# Nanobody variants against a Streptomyces RNA methyltransferase

Target, an RNA methyltransferase from Streptomyces (possibly a single domain): MPYDEALAERVRETLPPTDDVSERKMFGGLAFLTGGHMFCGVVHDELMIRLGPDGATEALQRPGVRPMDFTGRTMKSMVFVAPDALAGPALADWISQAAAYARSLPPKPAAPRGR

Starting nanobody, numbered sequentially along the chain: QVQLVESGGGLVQAGGSLRLSCAASGRIDDFMVVGWYRQAPGKQRELVAAIFYFGDTIYGDFVKGRFTISRGNAKNTVYLQMNSLSVEDTAVYYCAARDKNSERPLGDFEKAMDYWGQGTQVTVSS

In silico complex, binder last:
Amino acid sequence: MPYDEALAERVRETLPPTDDVSERKMFGGLAFLTGGHMFCGVVHDELMIRLGPDGATEALQRPGVRPMDFTGRTMKSMVFVAPDALAGPALADWISQAAAYARSLPPKPAAPRGR
Amino acid sequence: QVQLVESGGGLVQAGGSLRLSCAASGRIDDFMVVGWYRQAPGKQRELVAAIFYFGDTIYGDFVKGRFTISRGNAKNTVYLQMNSLSVEDTAVYYCAARDKNSERPLGDFEKAMDYWGQGTQVTVSS
Repeated sequence: MPYDEALAERVRETLPPTDDVSERKMFGGLAFLTGGHMFCGVVHDELMIRLGPDGATEALQRPGVRPMDFTGRTMKSMVFVAPDALAGPALADWISQAAAYARSLPPKPAAPRGR
Repeated sequence: QVQLVESGGGLVQAGGSLRLSCAASGRIDDFMVVGWYRQAPGKQRELVAAIFYFGDTIYGDFVKGRFTISRGNAKNTVYLQMNSLSVEDTAVYYCAARDKNSERPLGDFEKAMDYWGQGTQVTVSS
């Protein structure tokens, strides 16, 4: 399985029922987008989150957070959060930070559904 | 299947600018990364710039701030704005893309790309 479906369901339950959050399978996992911006995802058993450069730098100081390194280069705006760092209210805290960063970005045209 | 078509190459005087375009037959957000490589005669192909789905960008060291990679408003196009061109920038420029679910190794960036365009010639005259 490319991603933990139980974690994906926890992410869905954490999201507010309003707004245009969409899901798309990508990167070997499941991504969540708002306003056309990917803000979090589930890859294997980890949460992938987009916090921007300042947010990612701060997050990397916390246990269970590791840099995203897909190309031999660290992505400056993204981190992975291990399952041990997602317990209890921590998941909602991470998602809230990622959604806030995404809402601070200029809107994008929405991706067509059914792709 | 996936086709990448470059355009915007040509002849330009040193100090000038060119804007290259890469049009994909599908959607650009179906790729983990889209990038530009170049190859001068007798030289190895080298990374110029790449843009990731997440918006992060990387550049080859020789770029030194002169080039900018970006996505177009159309969802199938990536651009390379090239400023302050010199004779050393003369090469064939290739668009390349990695599928978001590709299994190719990431450590060798050139071999990590799934699709390649035919190339567009850029010639910088002194």

All structures and changes in binding described here were computational predictions, and none was checked by measurement.

## The binder's CDR loops

The first variant changed aspartate 56 to valine in CDR2 and asparagine 101 to tyrosine in CDR3. The starting design, which served as the baseline, had no reliable placement on the target, so neither residue had assignable contacts. Predicted affinity was lower. The variant could not be placed reliably either, leaving the loss unexplained.

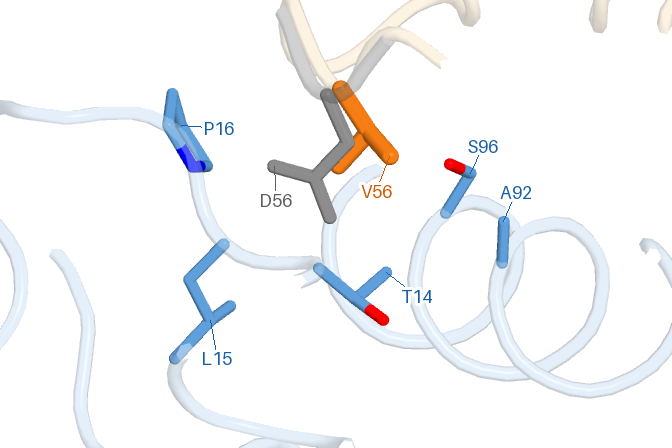
Aspartate 56 (gray) to valine (orange), with the old binder overlaid on the new pose and target Thr14, Leu15 and Pro16 in blue. Here and below, any dashes link polar atoms that lie close in one sampled model; the text follows the consensus of the predictions, so the two can differ.

Next, two binder side chains with unknown partners were enlarged: tyrosine 53 to tryptophan in CDR2 and leucine 106 to phenylalanine in CDR3. The pair was predicted to be deleterious. The binding mode remained too uncertain to suggest a reason.

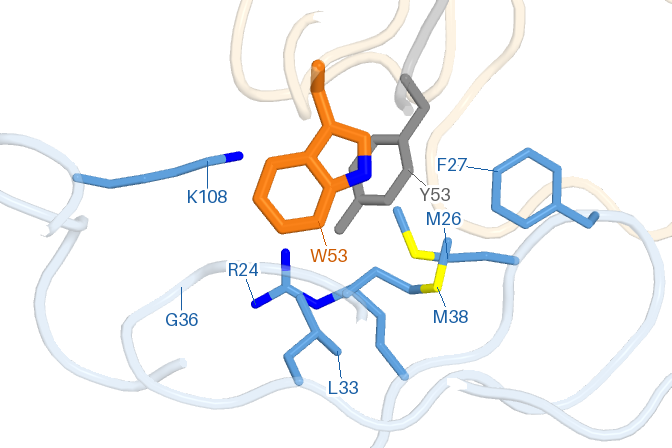
Tyrosine 53 to tryptophan, shown with target Met26, Phe27, Leu33 and Met38.

Aspartate 29 to serine removed a charge from CDR1, while aspartate 56 to glutamate lengthened an acidic side chain in CDR2. Predicted affinity was lower than the starting design's, again without a dependable pose to interpret.

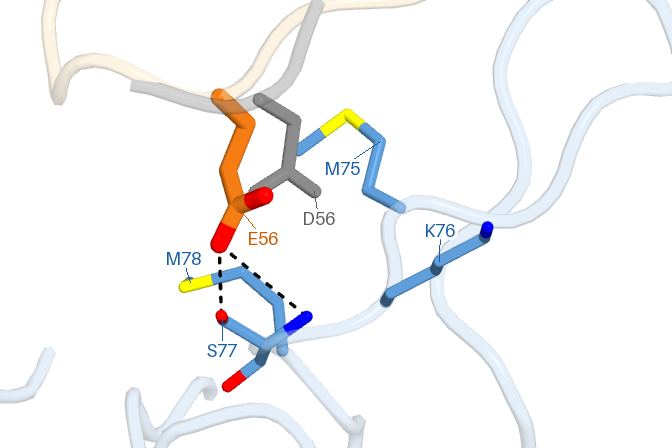
Aspartate 56 to glutamate, beside target Met75, Lys76, Ser77 and Met78.

Two CDR2 rings gave way to branched aliphatic groups, phenylalanine 52 to valine and phenylalanine 54 to isoleucine. This was predicted to be deleterious. Aromatic surface may have mattered, but there were no trustworthy contacts to support that inference.

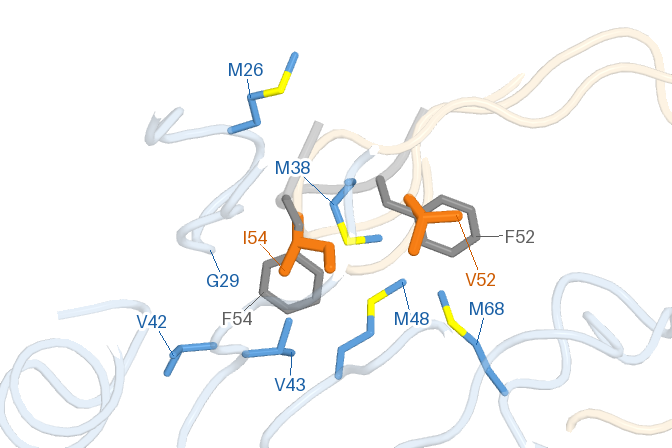
Phenylalanine 52 to valine and phenylalanine 54 to isoleucine, with the old binder overlaid on the new pose near target Met26, Met38 and Met68.

Still on the starting design, phenylalanine 54 to tryptophan was combined with alanine 112 to glycine in CDR3. Predicted affinity was higher, and this variant became the baseline. A defined pose emerged, with binder Trp54 nestled among target Phe27, Met38, Arg50, Met68, Met75 and Met78, and its backbone hydrogen-bonded to Arg50. Flexible methionines mould well around aromatic rings, which may have helped. Binder Gly112 made no persistent contact but could have altered its loop, so neither mutation could take the credit alone.

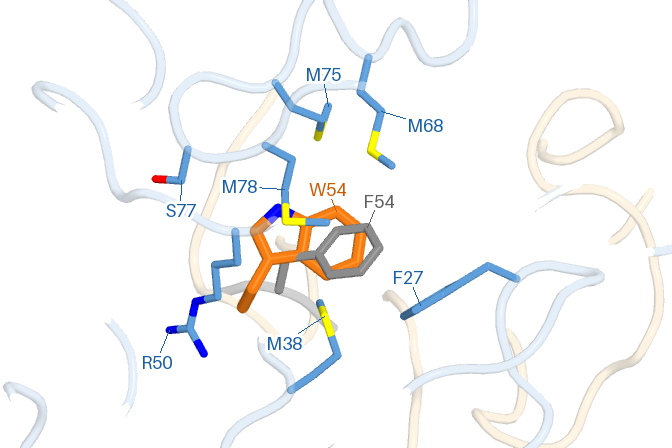
Phenylalanine 54 to tryptophan, among target Phe27, Met38, Arg50, Met68, Met75 and Met78.

## The target's methionine-rich patch and the strand at Arg24

The next mutations were tryptophan 54 to tyrosine, in that methionine-rich patch, and phenylalanine 109 to tryptophan, at a CDR3 position resting against target Phe70 and Thr71. They were predicted to be strongly deleterious. The defined pose disappeared. A hydroxyl in greasy surroundings or excess bulk at position 109 could have been responsible.

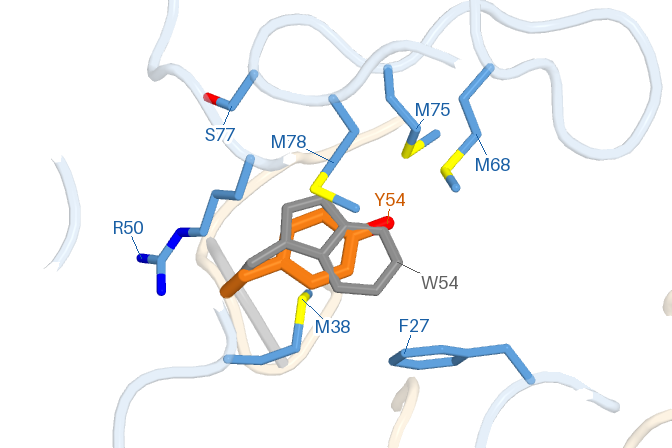
Tryptophan 54 to tyrosine, with the variant overlaid on the earlier pose near target Phe27, Met38 and Arg50.

Within CDR3, lysine 100 to valine was paired with phenylalanine 109 to leucine. The lysine had lain against target Met26, close to the positive charge of Arg24, and the phenylalanine against target Phe70 and Thr71. The combination was predicted to be beneficial, and both mutations entered the baseline.

Binder Val100 contacted target Met26 and Phe27 and formed a backbone-to-backbone hydrogen bond with Phe27, while the backbone of binder Leu109 bonded to target Thr71. Elsewhere, binder Asp30 gained a salt bridge to target Arg24, and several packing contacts were rearranged. Relief of repulsion near Arg24 was a plausible cause, although the two mutations were not separated.

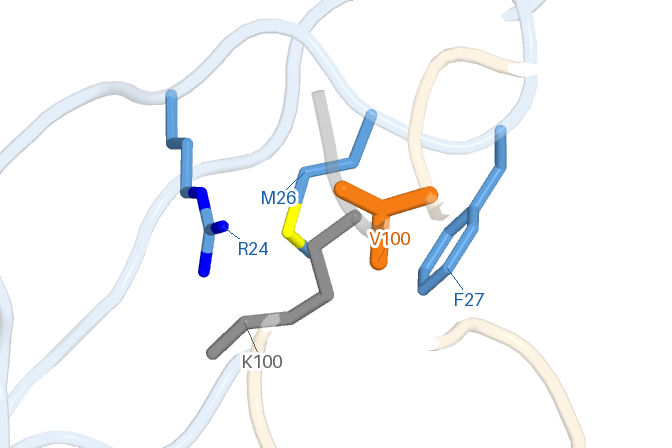
Lysine 100 to valine, beside target Arg24, Met26 and Phe27.

Aspartate 29 to glutamine and leucine 109 to tyrosine followed. The aspartate had a salt bridge to target Lys108 and a backbone hydrogen bond to target Arg24, and the leucine had its bond to target Thr71. Predicted affinity came out lower. In a shifted pose, binder Gln29 only grazed target Ala111, and binder Tyr109 leaned on target Phe70. The new ring contact apparently did not repay the lost polar interactions.

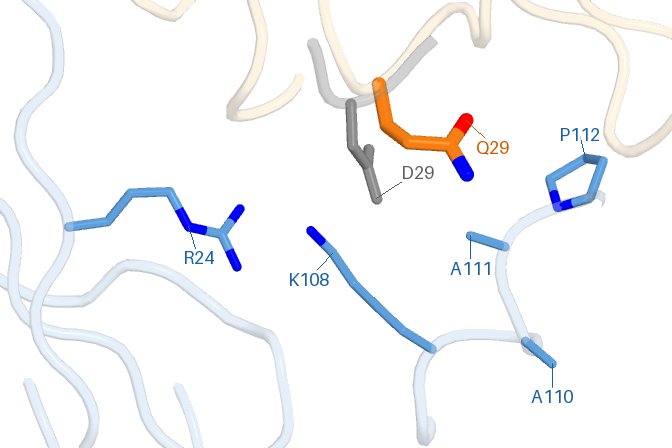
Aspartate 29 to glutamine, with target Arg24, Lys108 and Ala111.

Another variant carried methionine 32 to phenylalanine in CDR1 and tryptophan 54 to valine. Both old residues touched target Phe27 and Phe70, and the tryptophan also spanned the methionine patch. The result was lower predicted affinity. Binder Phe32 retained only target Phe27, while binder Val54 kept target Met38, Arg50 and Met78 but lost Phe27, Met68, Phe70 and Met75. Valine was probably too small to cover the patch.

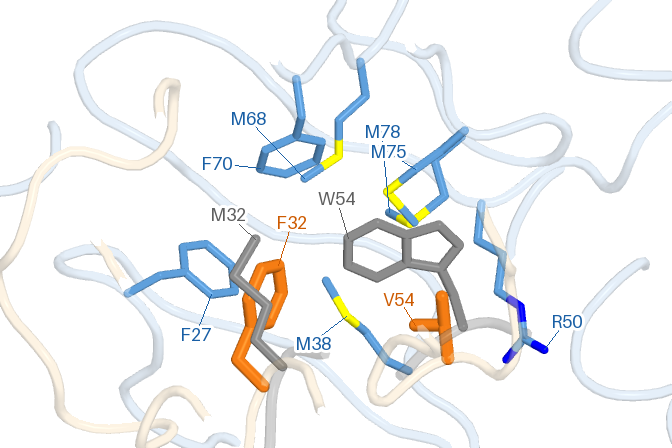
Tryptophan 54 to valine and methionine 32 to phenylalanine, with target Phe27, Met38, Phe70 and Met75.

## CDR2 and the target loop from Phe70 to Ser77

Aspartate 56 to glutamine was tested with isoleucine 58 to tyrosine. The aspartate lay along target Met75, Lys76 and Ser77, hydrogen-bonding to the backbone of the last two and to the serine side chain. The isoleucine rested on target Arg73. Predicted affinity was much lower, and no reliable pose remained. A short carboxylate accepts hydrogen bonds well from a loop backbone, so its loss may have removed an anchor, though the larger tyrosine could also have interfered.

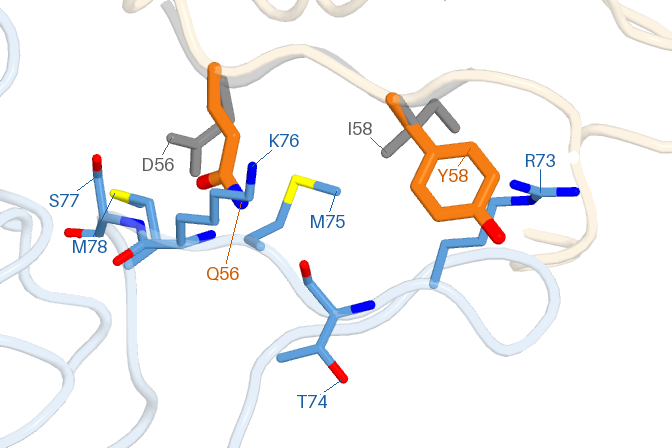
Aspartate 56 to glutamine and isoleucine 58 to tyrosine, overlaid on the earlier pose beside target Arg73 through Met78.

Neighbouring rings were then resized, tyrosine 53 to tryptophan and tryptophan 54 to phenylalanine. The former position touched target Met26 and Phe27, and the latter covered the methionine patch. This pairing was predicted to be strongly deleterious. The binder shifted, its Trp53 meeting target Met26, Leu33 and Met38 and its Phe54 no longer reaching target Met68 or Phe70. The salt bridge from binder Asp30 to target Arg24 also broke. Moving bulk to position 53 may have displaced the wider interface.

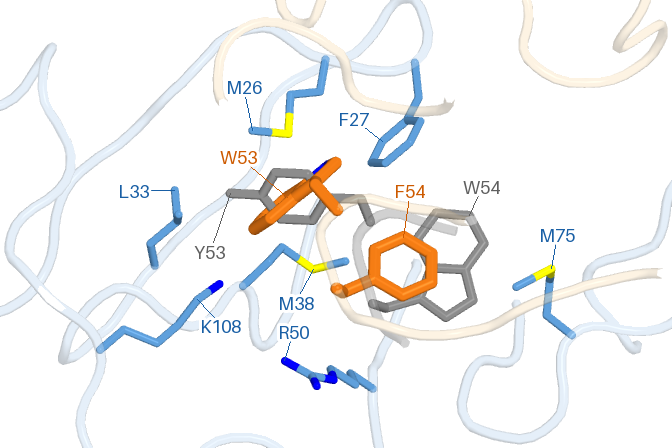
Tyrosine 53 to tryptophan and tryptophan 54 to phenylalanine, with target Met26, Phe27, Leu33 and Met38.

Aspartate 56 to tyrosine replaced the residue bonded to target Lys76 and Ser77, and asparagine 101 to glutamine extended one that only brushed target Lys25 and Met26. Predicted affinity was far lower than the baseline's. The variant could not be placed with confidence, consistent with a need for the compact aspartate, although the glutamine's share was unknown.

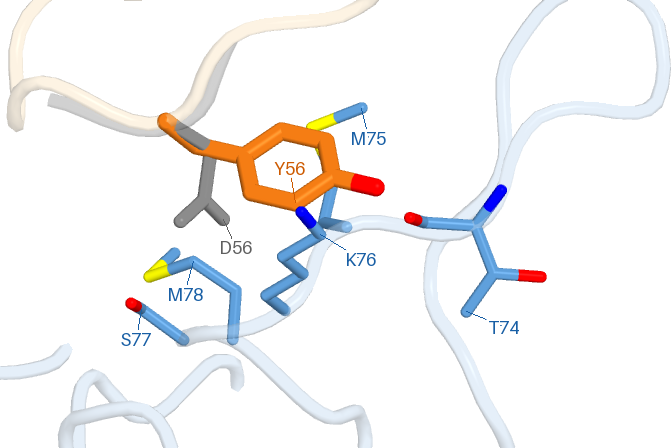
Aspartate 56 to tyrosine, overlaid on the earlier pose beside target Met75, Lys76 and Ser77.

Phenylalanine 52 to isoleucine came with glycine 107 to leucine in CDR3. The ring had sat against target Phe70 and Met75, whereas the glycine scarcely reached target Thr71. Together they were predicted to be highly deleterious. The pose moved, leaving binder Ile52 without a lasting contact and placing binder Leu107 on target Met68. Binder Met32 lost target Phe70, and binder Tyr53 lost target Phe27. Either the missing ring or the added bulk could have unseated the hydrophobic centre.

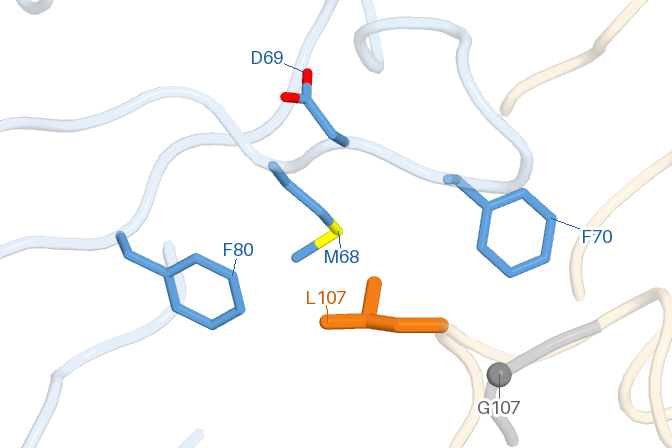
Glycine 107 to leucine, with the old binder overlaid on the new pose near target Met68, Asp69 and Phe70.

## The charged rim and the surface around target Phe27

Aspartate 29 to glutamate lengthened the partner of target Lys108 and Arg24, and glycine 107 to arginine added a side chain near target Thr71. The variant was predicted to be neutral and was not carried forward. Binder Glu29 only skimmed target Arg24, as binder Arg107 did target Phe70 and Thr71. The Lys108 salt bridge therefore seemed dispensable, unless the arginine compensated for it.

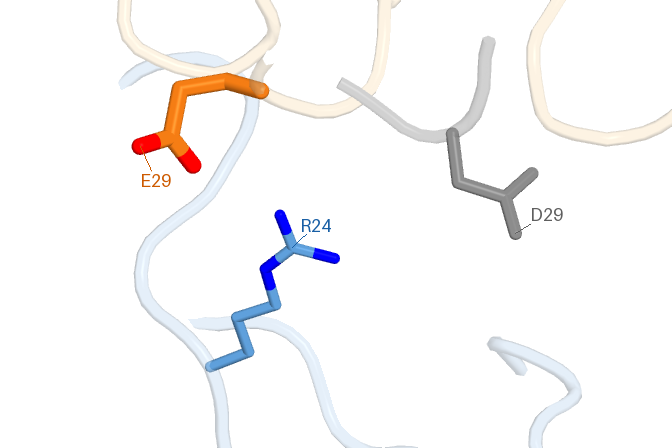
Aspartate 29 to glutamate, with the old binder overlaid on the new pose beside target Arg24.

The same rim position was changed again, aspartate 29 to tyrosine, alongside tryptophan 54 to valine in the methionine patch. Much lower predicted affinity followed. Binder Tyr29 made only glancing contact with target Arg24 and Pro112, and binder Val54 again reached just target Met38, Arg50 and Met78. An underfilled patch probably contributed, perhaps compounded by the loss of polar contacts at the rim.

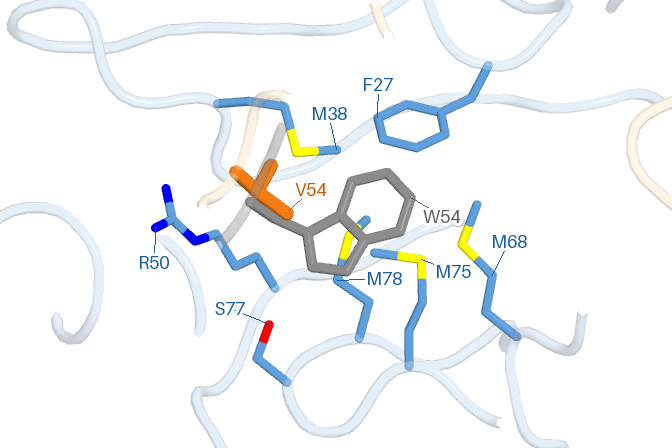
Tryptophan 54 to valine, among target Phe27, Met38, Arg50 and Met78.

Tryptophan 54 to phenylalanine was paired with threonine 57 to glutamine, also in CDR2. The tryptophan covered the patch, while the threonine had no regular target partner. Predicted affinity was higher, making this the new baseline.

Binder Phe54 kept all the tryptophan's packing partners except target Phe70, but lost the backbone bond to target Arg50. Binder Gln57 made no consistent contact. Binder Asn101 and Leu109 gained packing against target Lys25 and Thr71, respectively, while binder Asp56 lost its bonds to target Ser77. These trades did not clearly explain the gain, but they suggested that phenylalanine was large enough when tyrosine stayed at position 53.

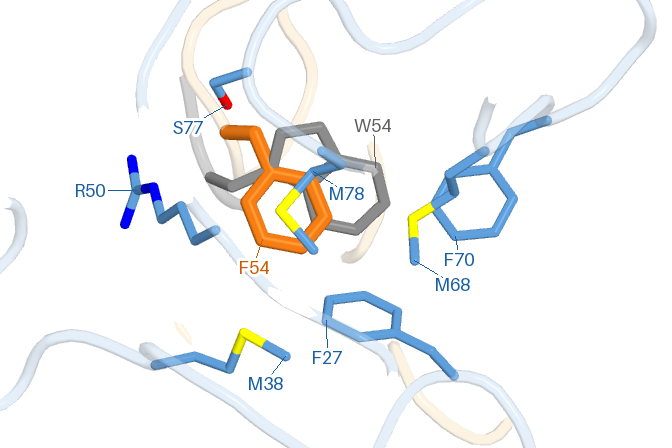
Tryptophan 54 to phenylalanine, with target Phe27, Met38, Arg50, Met68 and Phe70.

On this baseline, tyrosine 53 to tryptophan was combined with isoleucine 58 to aspartate. The tyrosine touched target Met26, Phe27 and Met38, and the isoleucine touched target Arg73. The mutations were predicted to be deleterious. Yet binder Trp53 added target Leu33, and binder Asp58 formed a salt bridge with target Arg73, although binder Asn101 lost its packing on target Lys25. The contacts offered little explanation; the cost of stripping water from the new carboxylate was one possibility.

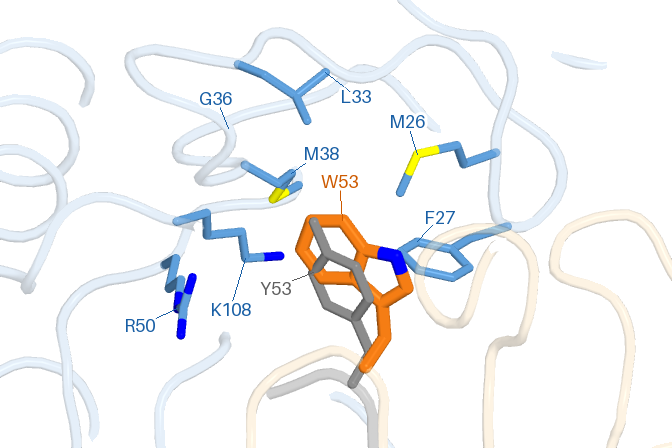
Tyrosine 53 to tryptophan, beside target Met26, Phe27, Leu33 and Met38.

Methionine 32 to leucine and valine 100 to tyrosine altered two partners of target Phe27. The methionine also touched target Phe70, and the valine target Met26. Predicted affinity was markedly lower. Binder Leu32 kept only target Phe27. Binder Tyr100 lay against target Arg24 and Met26 without the backbone bond to Phe27, and binder Asp30 lost its salt bridge to Arg24. The large ring may have pushed CDR3 out of register with the target strand.

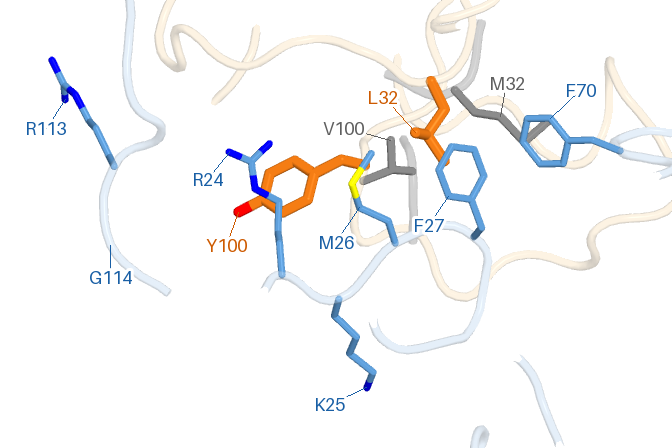
Valine 100 to tyrosine and methionine 32 to leucine, with target Arg24, Met26, Phe27 and Phe70.

## The interface as a whole

The best design carried threonine 57 to glutamine, lysine 100 to valine, phenylalanine 109 to leucine and alanine 112 to glycine, with position 54 back at phenylalanine. Its predicted affinity was much higher than the starting design's, and its interface was modelled with moderate confidence.

Final sequence: QVQLVESGGGLVQAGGSLRLSCAASGRIDDFMVVGWYRQAPGKQRELVAAIFYFGDQIYGDFVKGRFTISRGNAKNTVYLQMNSLSVEDTAVYYCAARDVNSERPLGDLEKGMDYWGQGTQVTVSS

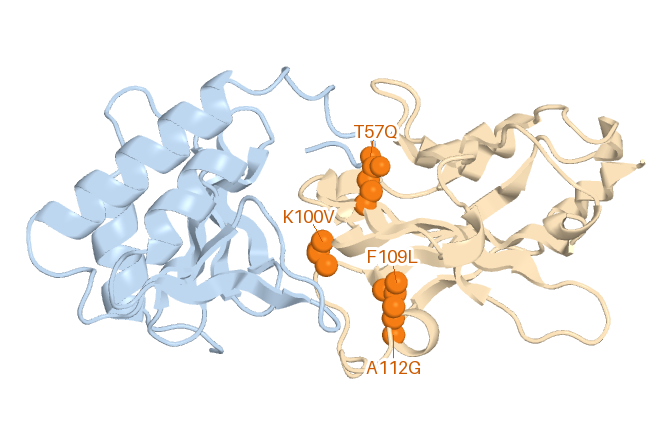
The final complex, with the target pale blue, the binder pale orange and side chains that differ from the start as orange spheres.

Because mutations came in pairs, preferences at single positions remained inferences. The predictions favored a hydrophobic centre of binder Met32, Phe52, Tyr53 and Phe54 over target Phe27, Phe70 and the surrounding methionines. Position 54 accommodated phenylalanine or tryptophan, whereas variants with valine, isoleucine or tyrosine there fared worse, as did every variant with tryptophan at 53.

Around that centre, they favored aspartate at binder position 56 against the target Lys76 backbone, isoleucine at 58 on target Arg73, and leucine at 109 beside target Thr71. Along the target strand from Arg24 to Met26, they favored a compact, uncharged residue at binder position 100, asparagine at 101, and acidic residues at 29 and 30. They argued against a positive charge or a large ring at 100, replacing the aspartate at 56, and trading central aromatic packing for extra contacts at the edge.